Target, the RNA polymerase III repressor MAF1 from Schizosaccharomyces: MKFLELAELDAINNALSFDADDCRIHGKCEIYTTKSTGSDKKLYKAIETRCQEDMLAFSSSKSPEVAFSWTQQSPFGPLDQSSSRRTFMYIVATLNASHPDHDFSTLQPTDFYKEPLLSRVLDSVNATINGMGRGRISVNKLWETVDRHINLSECNIYSYTPDSDSDPYGDEALIWSMSYFFFNKNMKRMLYFSLHGLGKEGTYQNQYANEDESVLTPVPEDGEPSDFEDDWVANMDE

Starting design, a 79-residue minibinder: MRLRLDDDNLVFFVRLSDFFSLEIELRKRGGWYRVEIYISDPDGDFDFYINVNVRRRKIRLFLRFFLRSLRRLLEELER

Co-folded model of the target and the binder:
Amino acid sequence: MKFLELAELDAINNALSFDADDCRIHGKCEIYTTKSTGSDKKLYKAIETRCQEDMLAFSSSKSPEVAFSWTQQSPFGPLDQSSSRRTFMYIVATLNASHPDHDFSTLQPTDFYKEPLLSRVLDSVNATINGMGRGRISVNKLWETVDRHINLSECNIYSYTPDSDSDPYGDEALIWSMSYFFFNKNMKRMLYFSLHGLGKEGTYQNQYANEDESVLTPVPEDGEPSDFEDDWVANMDE
Amino acid sequence: MRLRLDDDNLVFFVRLSDFFSLEIELRKRGGWYRVEIYISDPDGDFDFYINVNVRRRKIRLFLRFFLRSLRRLLEELER
Repeated sequence: MKFLELAELDAINNALSFDADDCRIHGKCEIYTTKSTGSDKKLYKAIETRCQEDMLAFSSSKSPEVAFSWTQQSPFGPLDQSSSRRTFMYIVATLNASHPDHDFSTLQPTDFYKEPLLSRVLDSVNATINGMGRGRISVNKLWETVDRHINLSECNIYSYTPDSDSDPYGDEALIWSMSYFFFNKNMKRMLYFSLHGLGKEGTYQNQYANEDESVLTPVPEDGEPSDFEDDWVANMDE
Repeated sequence: MRLRLDDDNLVFFVRLSDFFSLEIELRKRGGWYRVEIYISDPDGDFDFYINVNVRRRKIRLFLRFFLRSLRRLLEELER
């Protein structure tokens, strides 16, 4: 995957990284072409080998219904088809190109979800940018600019939805993320769009880093009544 | 507020204001939650969707910060 240099997207990329009230936002808005690099060819061979080994092991040790479900429920389509595997490989290659200090080669197809509706993806991103950016970024201008270079209505859209305890980003400060891949097969272009919410130093360092799902039990914050009344979080663990 | 439990899923129903309510769904996926938020008004004129991945250990911090930001946004839309 080769980075497509576009001046209009450089401005967007710079604007997507900012300090919000409660976290630091790191964003990316990058377009890649499907042109292969030398490192891509090595990556693709490794993924193809792993996929073939997994399919053989799965078929020999699993019931026919589980085997059928796994190959048919891939977000990229049946993994016994090269077109399905190629789309997955393009996403992993895009991640490695965008994050050269990280290795995403261990990601699985099950770490992704196919987004059925463009409108839901745009709503999710726009609400996040507008809620945390306080009008610093025009979402209408953002998507208008992006659409000129990727044609969003023709794209298949995939989201990163991690299904493992490990994360290639490896950042202890990471609170939340949105990561989307818009693939236009006809244009041979991939848009990588991501937002990462990072904790500010001292916000989570001693009190929140050791919390797990069992601490969804409410702990009201005293002394700051809020418009959405933090006590509703206290009642949500039931 | 209403709470529904389903296997690895938690569903919350919250009223943010006189005009907006939300349903929040948390789906556990390893060390993460997939968080889905559906926002609506009583008349059904507004329908909004948010999806975000949240570190499981940081879910309470996320809910506090993100919902505060979302409430500010919705109040601005009402002006």

The site centred on a target strand running from Ile175 to Met178, flanked by a helix bearing Ser124 and an acidic loop around Asp163. The binder's fifth strand paired with that target strand, and its helix lay alongside. Every structure and effect on binding here is a computed estimate, not a measurement.

## Mutant 1: positions 5 and 50

With arginine in place of Leu5 and valine in place of Ile50, one would expect tighter binding than from the starting design. Position 5 made no stable contact either way. Ile50 had rested against target Ser124 and Ala127, which the smaller valine only grazed in a shifted pose. The contacts did not explain the gain, but this pair became the running best.

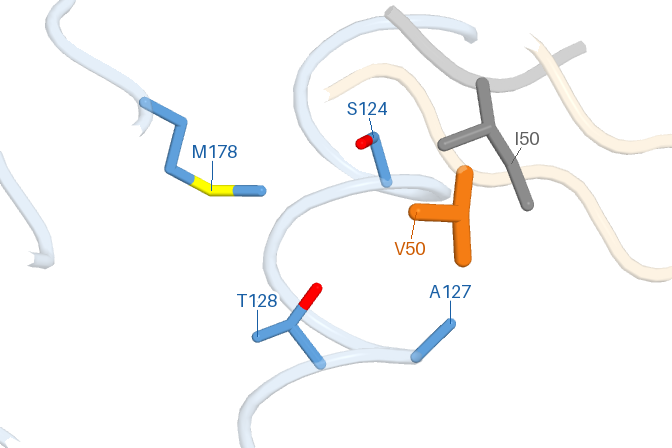
Valine in place of Ile50 near target Ser124, Ala127 and Thr128, with the old side chain gray, the new one orange and the target blue. Only one of the repeated predictions is pictured each time, with dashes for its possible hydrogen bonds; a bond that most other predictions lack is treated as absent in the text.

## Mutant 2: positions 56 and 58

The binder with alanine in place of Arg56 and arginine in place of Lys58 was predicted to match the running best. Loop residue 58 lost its hydrogen bond to the backbone of target Glu172, but stayed against target Ile175 and reached Tyr204. Arginine, also long and positive, seemed an adequate stand-in. Position 56 hardly engaged the target.

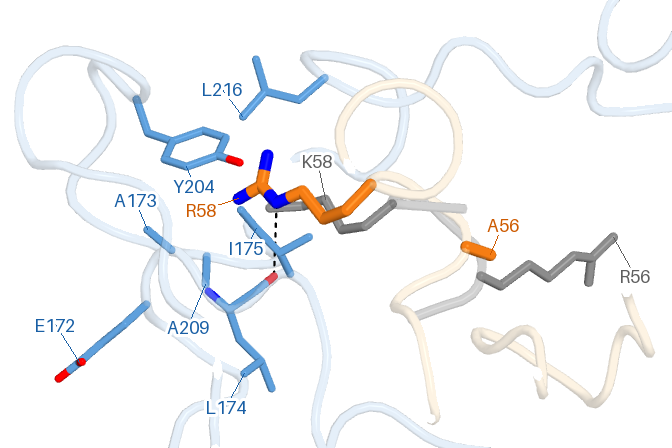
Arginine in place of Lys58 and alanine in place of Arg56, with target Glu172, Ile175 and Tyr204.

## Mutant 3: positions 52 and 65

Swapped into the running best, isoleucine in place of Val52 and tryptophan in place of Phe65 left predicted binding about the same. Isoleucine sat more fully against target Trp176 and Met178. On the binder's helix, tryptophan kept target Asp22 and exchanged Thr203 for Ile175. The larger hydrophobic residues apparently fitted without net benefit.

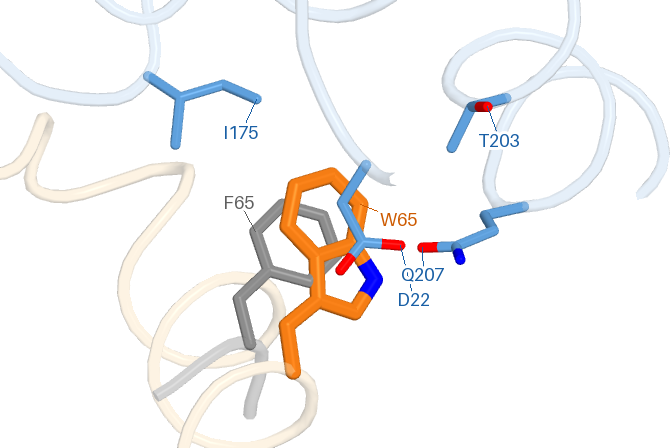
Tryptophan in place of Phe65, with target Asp22, Ile175 and Thr203.

## Mutant 4: positions 5 and 53

With glutamine in place of Arg5 and leucine in place of Asn53, one would expect binding much like that of the running best. Leucine replaced a hydrogen bond to the backbone of target Tyr160 with nonpolar contact. The main-chain pairing with target Ser177 survived, and perhaps mattered more than the side chain. Position 5 remained uninvolved.

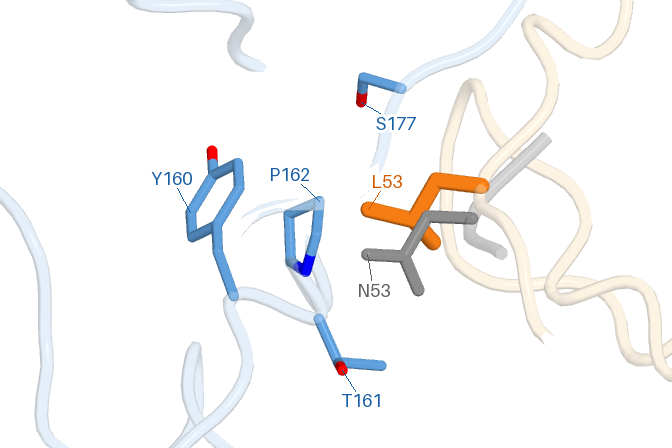
Leucine in place of Asn53, with target Tyr160, Pro162 and Ser177.

## Mutant 5: positions 60 and 62

The binder with aspartate in place of Arg60 and tryptophan in place of Phe62 was a comparable predicted hit to the running best. Neither residue at 60 held a lasting contact, which may explain why charge reversal was tolerated. Tryptophan preserved the aromatic contact with target Trp176 and extended it to Ile175.

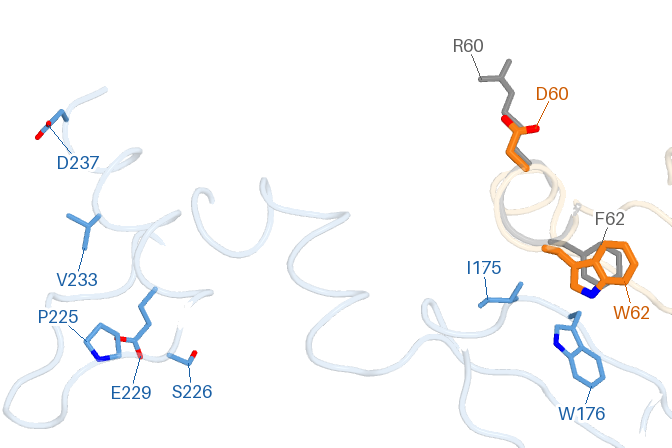
Aspartate in place of Arg60 and tryptophan in place of Phe62, with target Ile175, Trp176 and Glu229.

## Mutant 6: positions 56 and 58

Introduced into the running best, tyrosine in place of Arg56 and leucine in place of Lys58 impaired predicted binding. Tyrosine found no partner. Leucine lay against target Ile175 and Tyr204 and lost the Glu172 hydrogen bond, just as arginine had without penalty. Removing both positive charges near an acidic surface was a likelier cause.

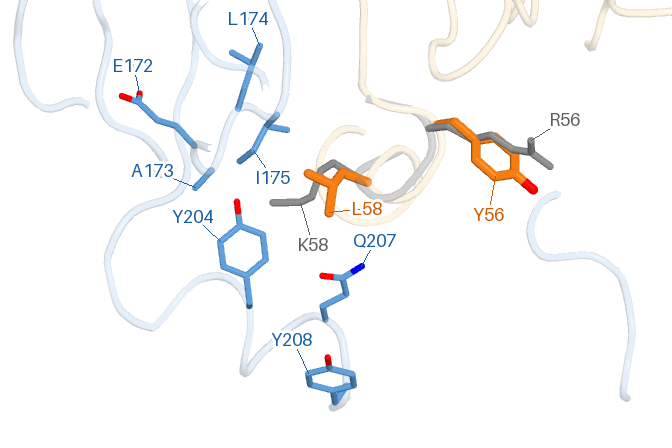
Leucine in place of Lys58 and tyrosine in place of Arg56, with target Glu172, Ile175 and Tyr204.

## Mutant 7: positions 51 and 65

With glutamine in place of Asn51 and serine in place of Phe65, one would expect weaker binding than from the running best. Residue 51 kept its main-chain hydrogen bond to target Ser124. Serine still met target Asp22 but no longer Thr203. Losing the large ring plausibly left a gap, though glutamine could have contributed.

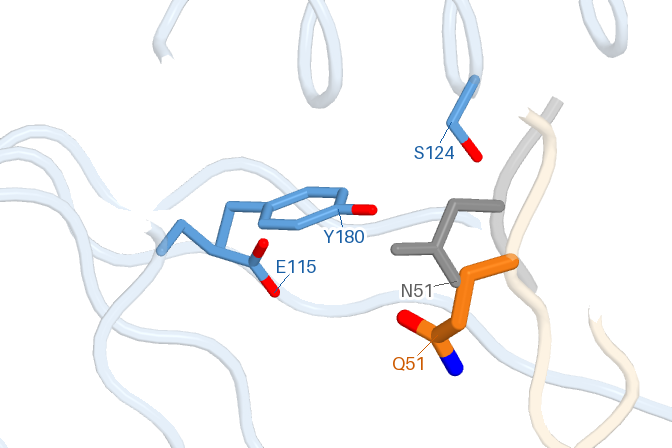
Glutamine in place of Asn51, with target Glu115, Ser124 and Tyr180.

## Mutant 8: positions 31 and 48

The binder with isoleucine in place of Gly31 and histidine in place of Phe48 was a weaker predicted hit than the running best. Isoleucine gained a backbone hydrogen bond with target Ser164 and contact with Asp165 and Ser166. Histidine gave up phenylalanine's hold on target Ala127, only brushing Asp123. Lost hydrophobic contact, or strain in a loop deprived of glycine, may have outweighed the additions.

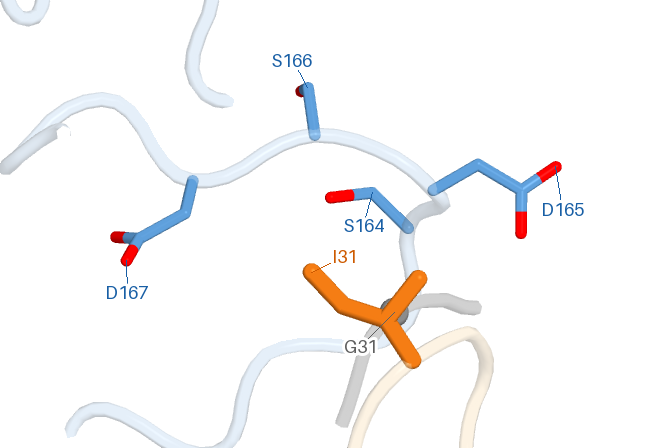
Isoleucine in place of Gly31, beside target Ser164, Asp165 and Ser166.

## Mutant 9: positions 5 and 10

Placed in the running best, glutamate in place of Arg5 and methionine in place of Leu10 made little difference to predicted binding. Neither strand position engaged the target before or after. Since position 5 accepted positive, neutral and negative residues, its charge seemed unimportant.

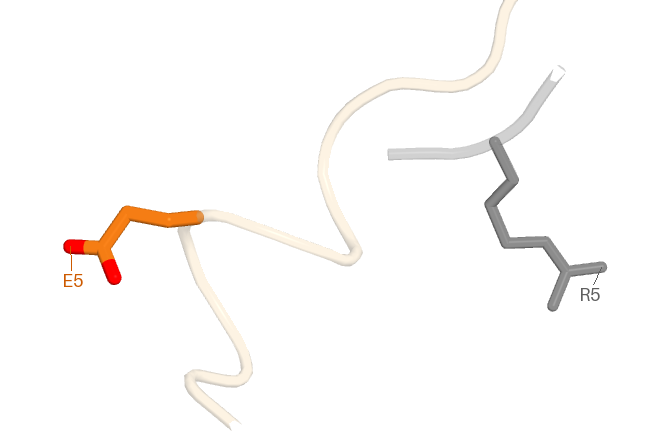
Glutamate in place of Arg5, with the old binder overlaid on the new pose and no target residue close enough to draw.

## Mutant 10: positions 1 and 65

With glutamate in place of Met1 and tyrosine in place of Phe65, one would expect far weaker binding than from the running best. Methionine's faint contact with target Trp232 vanished, and tyrosine kept target Asp22 but lost Thr203 as the pose moved. Tryptophan had fitted at 65, so bulk was an unlikely cause. A poorly placed hydroxyl, or glutamate near the target's acidic tail, might have hurt, but the contacts hardly explained so large a drop.

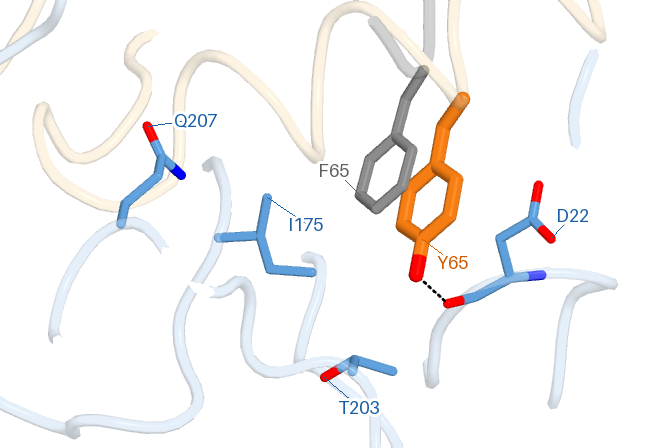
Tyrosine in place of Phe65, with target Asp22, Ile175 and Thr203.

## Mutant 11: positions 24 and 67

The binder with tyrosine in place of Ile24 and valine in place of Leu67 was predicted to fall short of the running best. Both original residues had leaned on target Trp232. In the altered pose, tyrosine skimmed target Leu216 and valine met Val215. Breaking up the hydrophobic cluster around that tryptophan was a plausible cost.

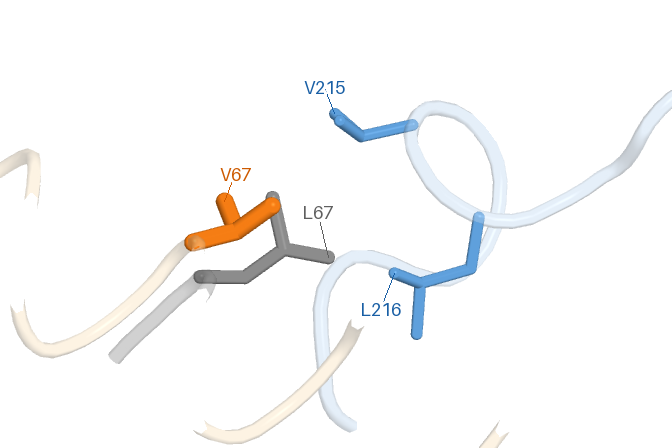
Valine in place of Leu67 near target Val215 and Leu216, with the old binder overlaid on the new pose.

## Mutant 12: positions 60 and 66

Swapped into the running best, asparagine in place of Arg60 and tyrosine in place of Phe66 boosted predicted binding. Neither original residue had a stable contact. In the new pose, asparagine lightly met target Leu216 and Phe228, while tyrosine hydrogen-bonded to target Thr128 and lay against Met132. A ring tipped with a hydroxyl suited that mixed polar and nonpolar surface, making tyrosine the likelier contributor, though it was never tested alone. This mutant became the running best.

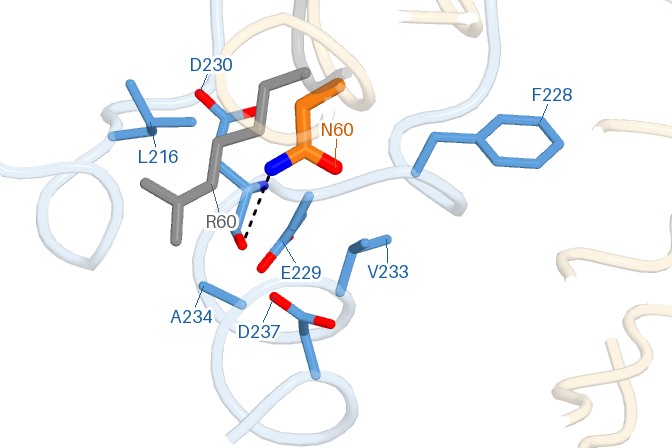
Asparagine in place of Arg60, with target Leu216, Phe228 and Glu229.

## Mutant 13: positions 6 and 55

With phenylalanine in place of Asp6 and leucine in place of Arg55, one would expect binding on a par with the running best. Position 6 stayed out of the interface. Leucine forfeited the salt bridge with target Asp167, but met Leu174 and kept the backbone pairing with Ile175. The salt bridge therefore looked dispensable.

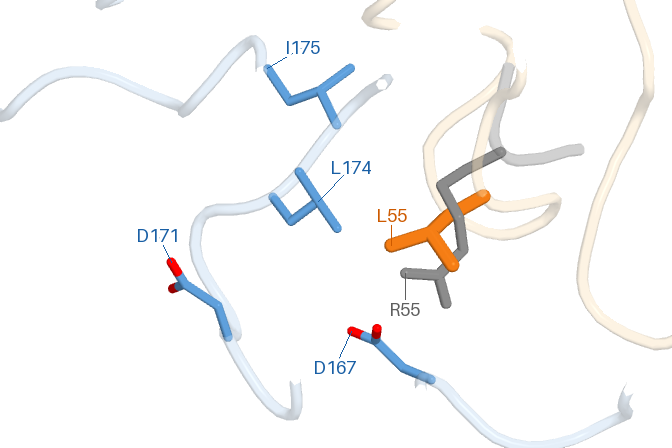
Leucine in place of Arg55, with target Asp167, Leu174 and Ile175.

## Mutant 14: positions 29 and 54

The binder with lysine in place of Arg29 and alanine in place of Val54 was a comparable predicted hit to the running best. Lysine kept the hydrogen bond to the backbone of target Thr110, lost that to Thr161, and moved the salt bridge from Asp163 to Asp111. Either positive residue evidently found an acidic partner. Both residues at 54 only grazed target Ile175 and Trp176.

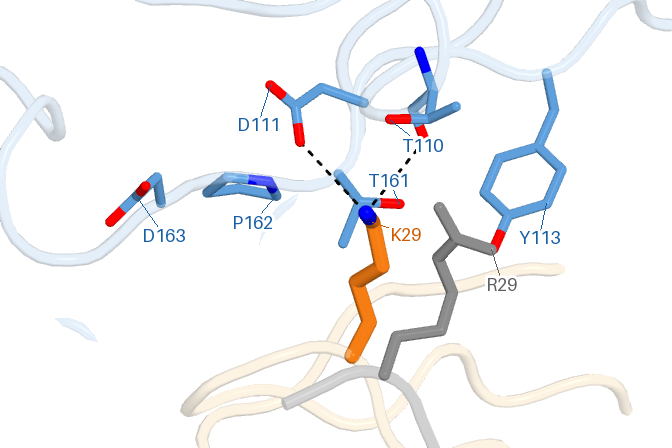
Lysine in place of Arg29, with target Thr110, Asp111, Thr161 and Asp163.

## Mutant 15: positions 34 and 67

Introduced into the running best, leucine in place of Arg34 and histidine in place of Leu67 sharply impaired predicted binding. Residue 34 left target Tyr113 for Thr161. Leu67 had no lasting contact in the running best, whereas histidine met target Trp232 and Asn235. The pose shifted, and binder Arg29 and Gly31 lost hydrogen bonds to target Thr161 and Ser164. Either substitution might have unsettled the fit.

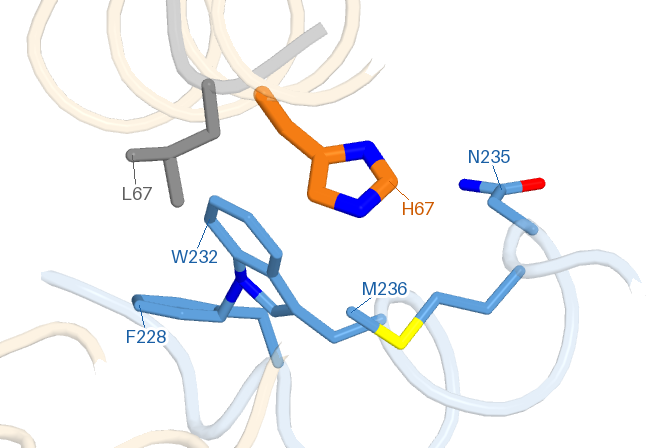
Histidine in place of Leu67, with target Phe228, Trp232 and Asn235.

## What the target wanted

The best design was mutant 12, carrying Arg5, Val50, Asn60 and Tyr66. It had a confidently modelled interface and was predicted to bind far better than the start.

Final sequence: MRLRRDDDNLVFFVRLSDFFSLEIELRKRGGWYRVEIYISDPDGDFDFYVNVNVRRRKINLFLRFYLRSLRRLLEELER

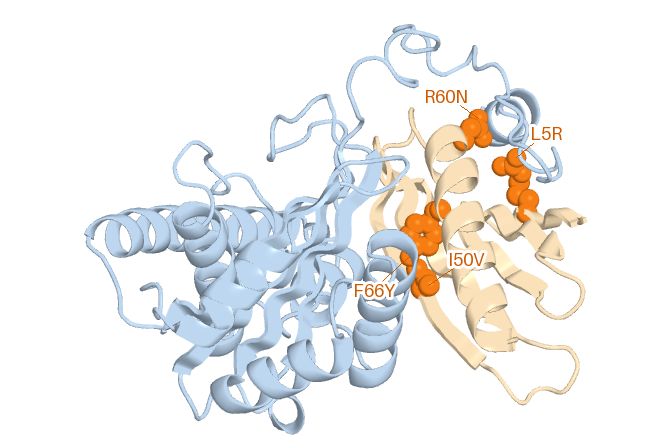
The final complex, with the target pale blue, the binder pale orange and the side chains that differ from the start as orange spheres.

The predictions favored a binder strand paired through residues 53 and 55 with target Ser177 and Ile175, with some freedom in those side chains. Around it they favored hydrophobic residues at binder positions 48 and 52, phenylalanine or tryptophan at 62 and 65, and tyrosine at 66 facing target Thr128 and Met132. Lysine or arginine suited binder positions 29 and 58, near acidic parts of the target.

Because substitutions came in pairs, the warnings were tentative. The predictions went against serine or tyrosine at binder position 65, stripping the positive charges from both 56 and 58, and the pairs that replaced Met1, Ile24, Gly31, Arg34, Phe48 or Leu67. New contacts alone did not guarantee better predicted binding.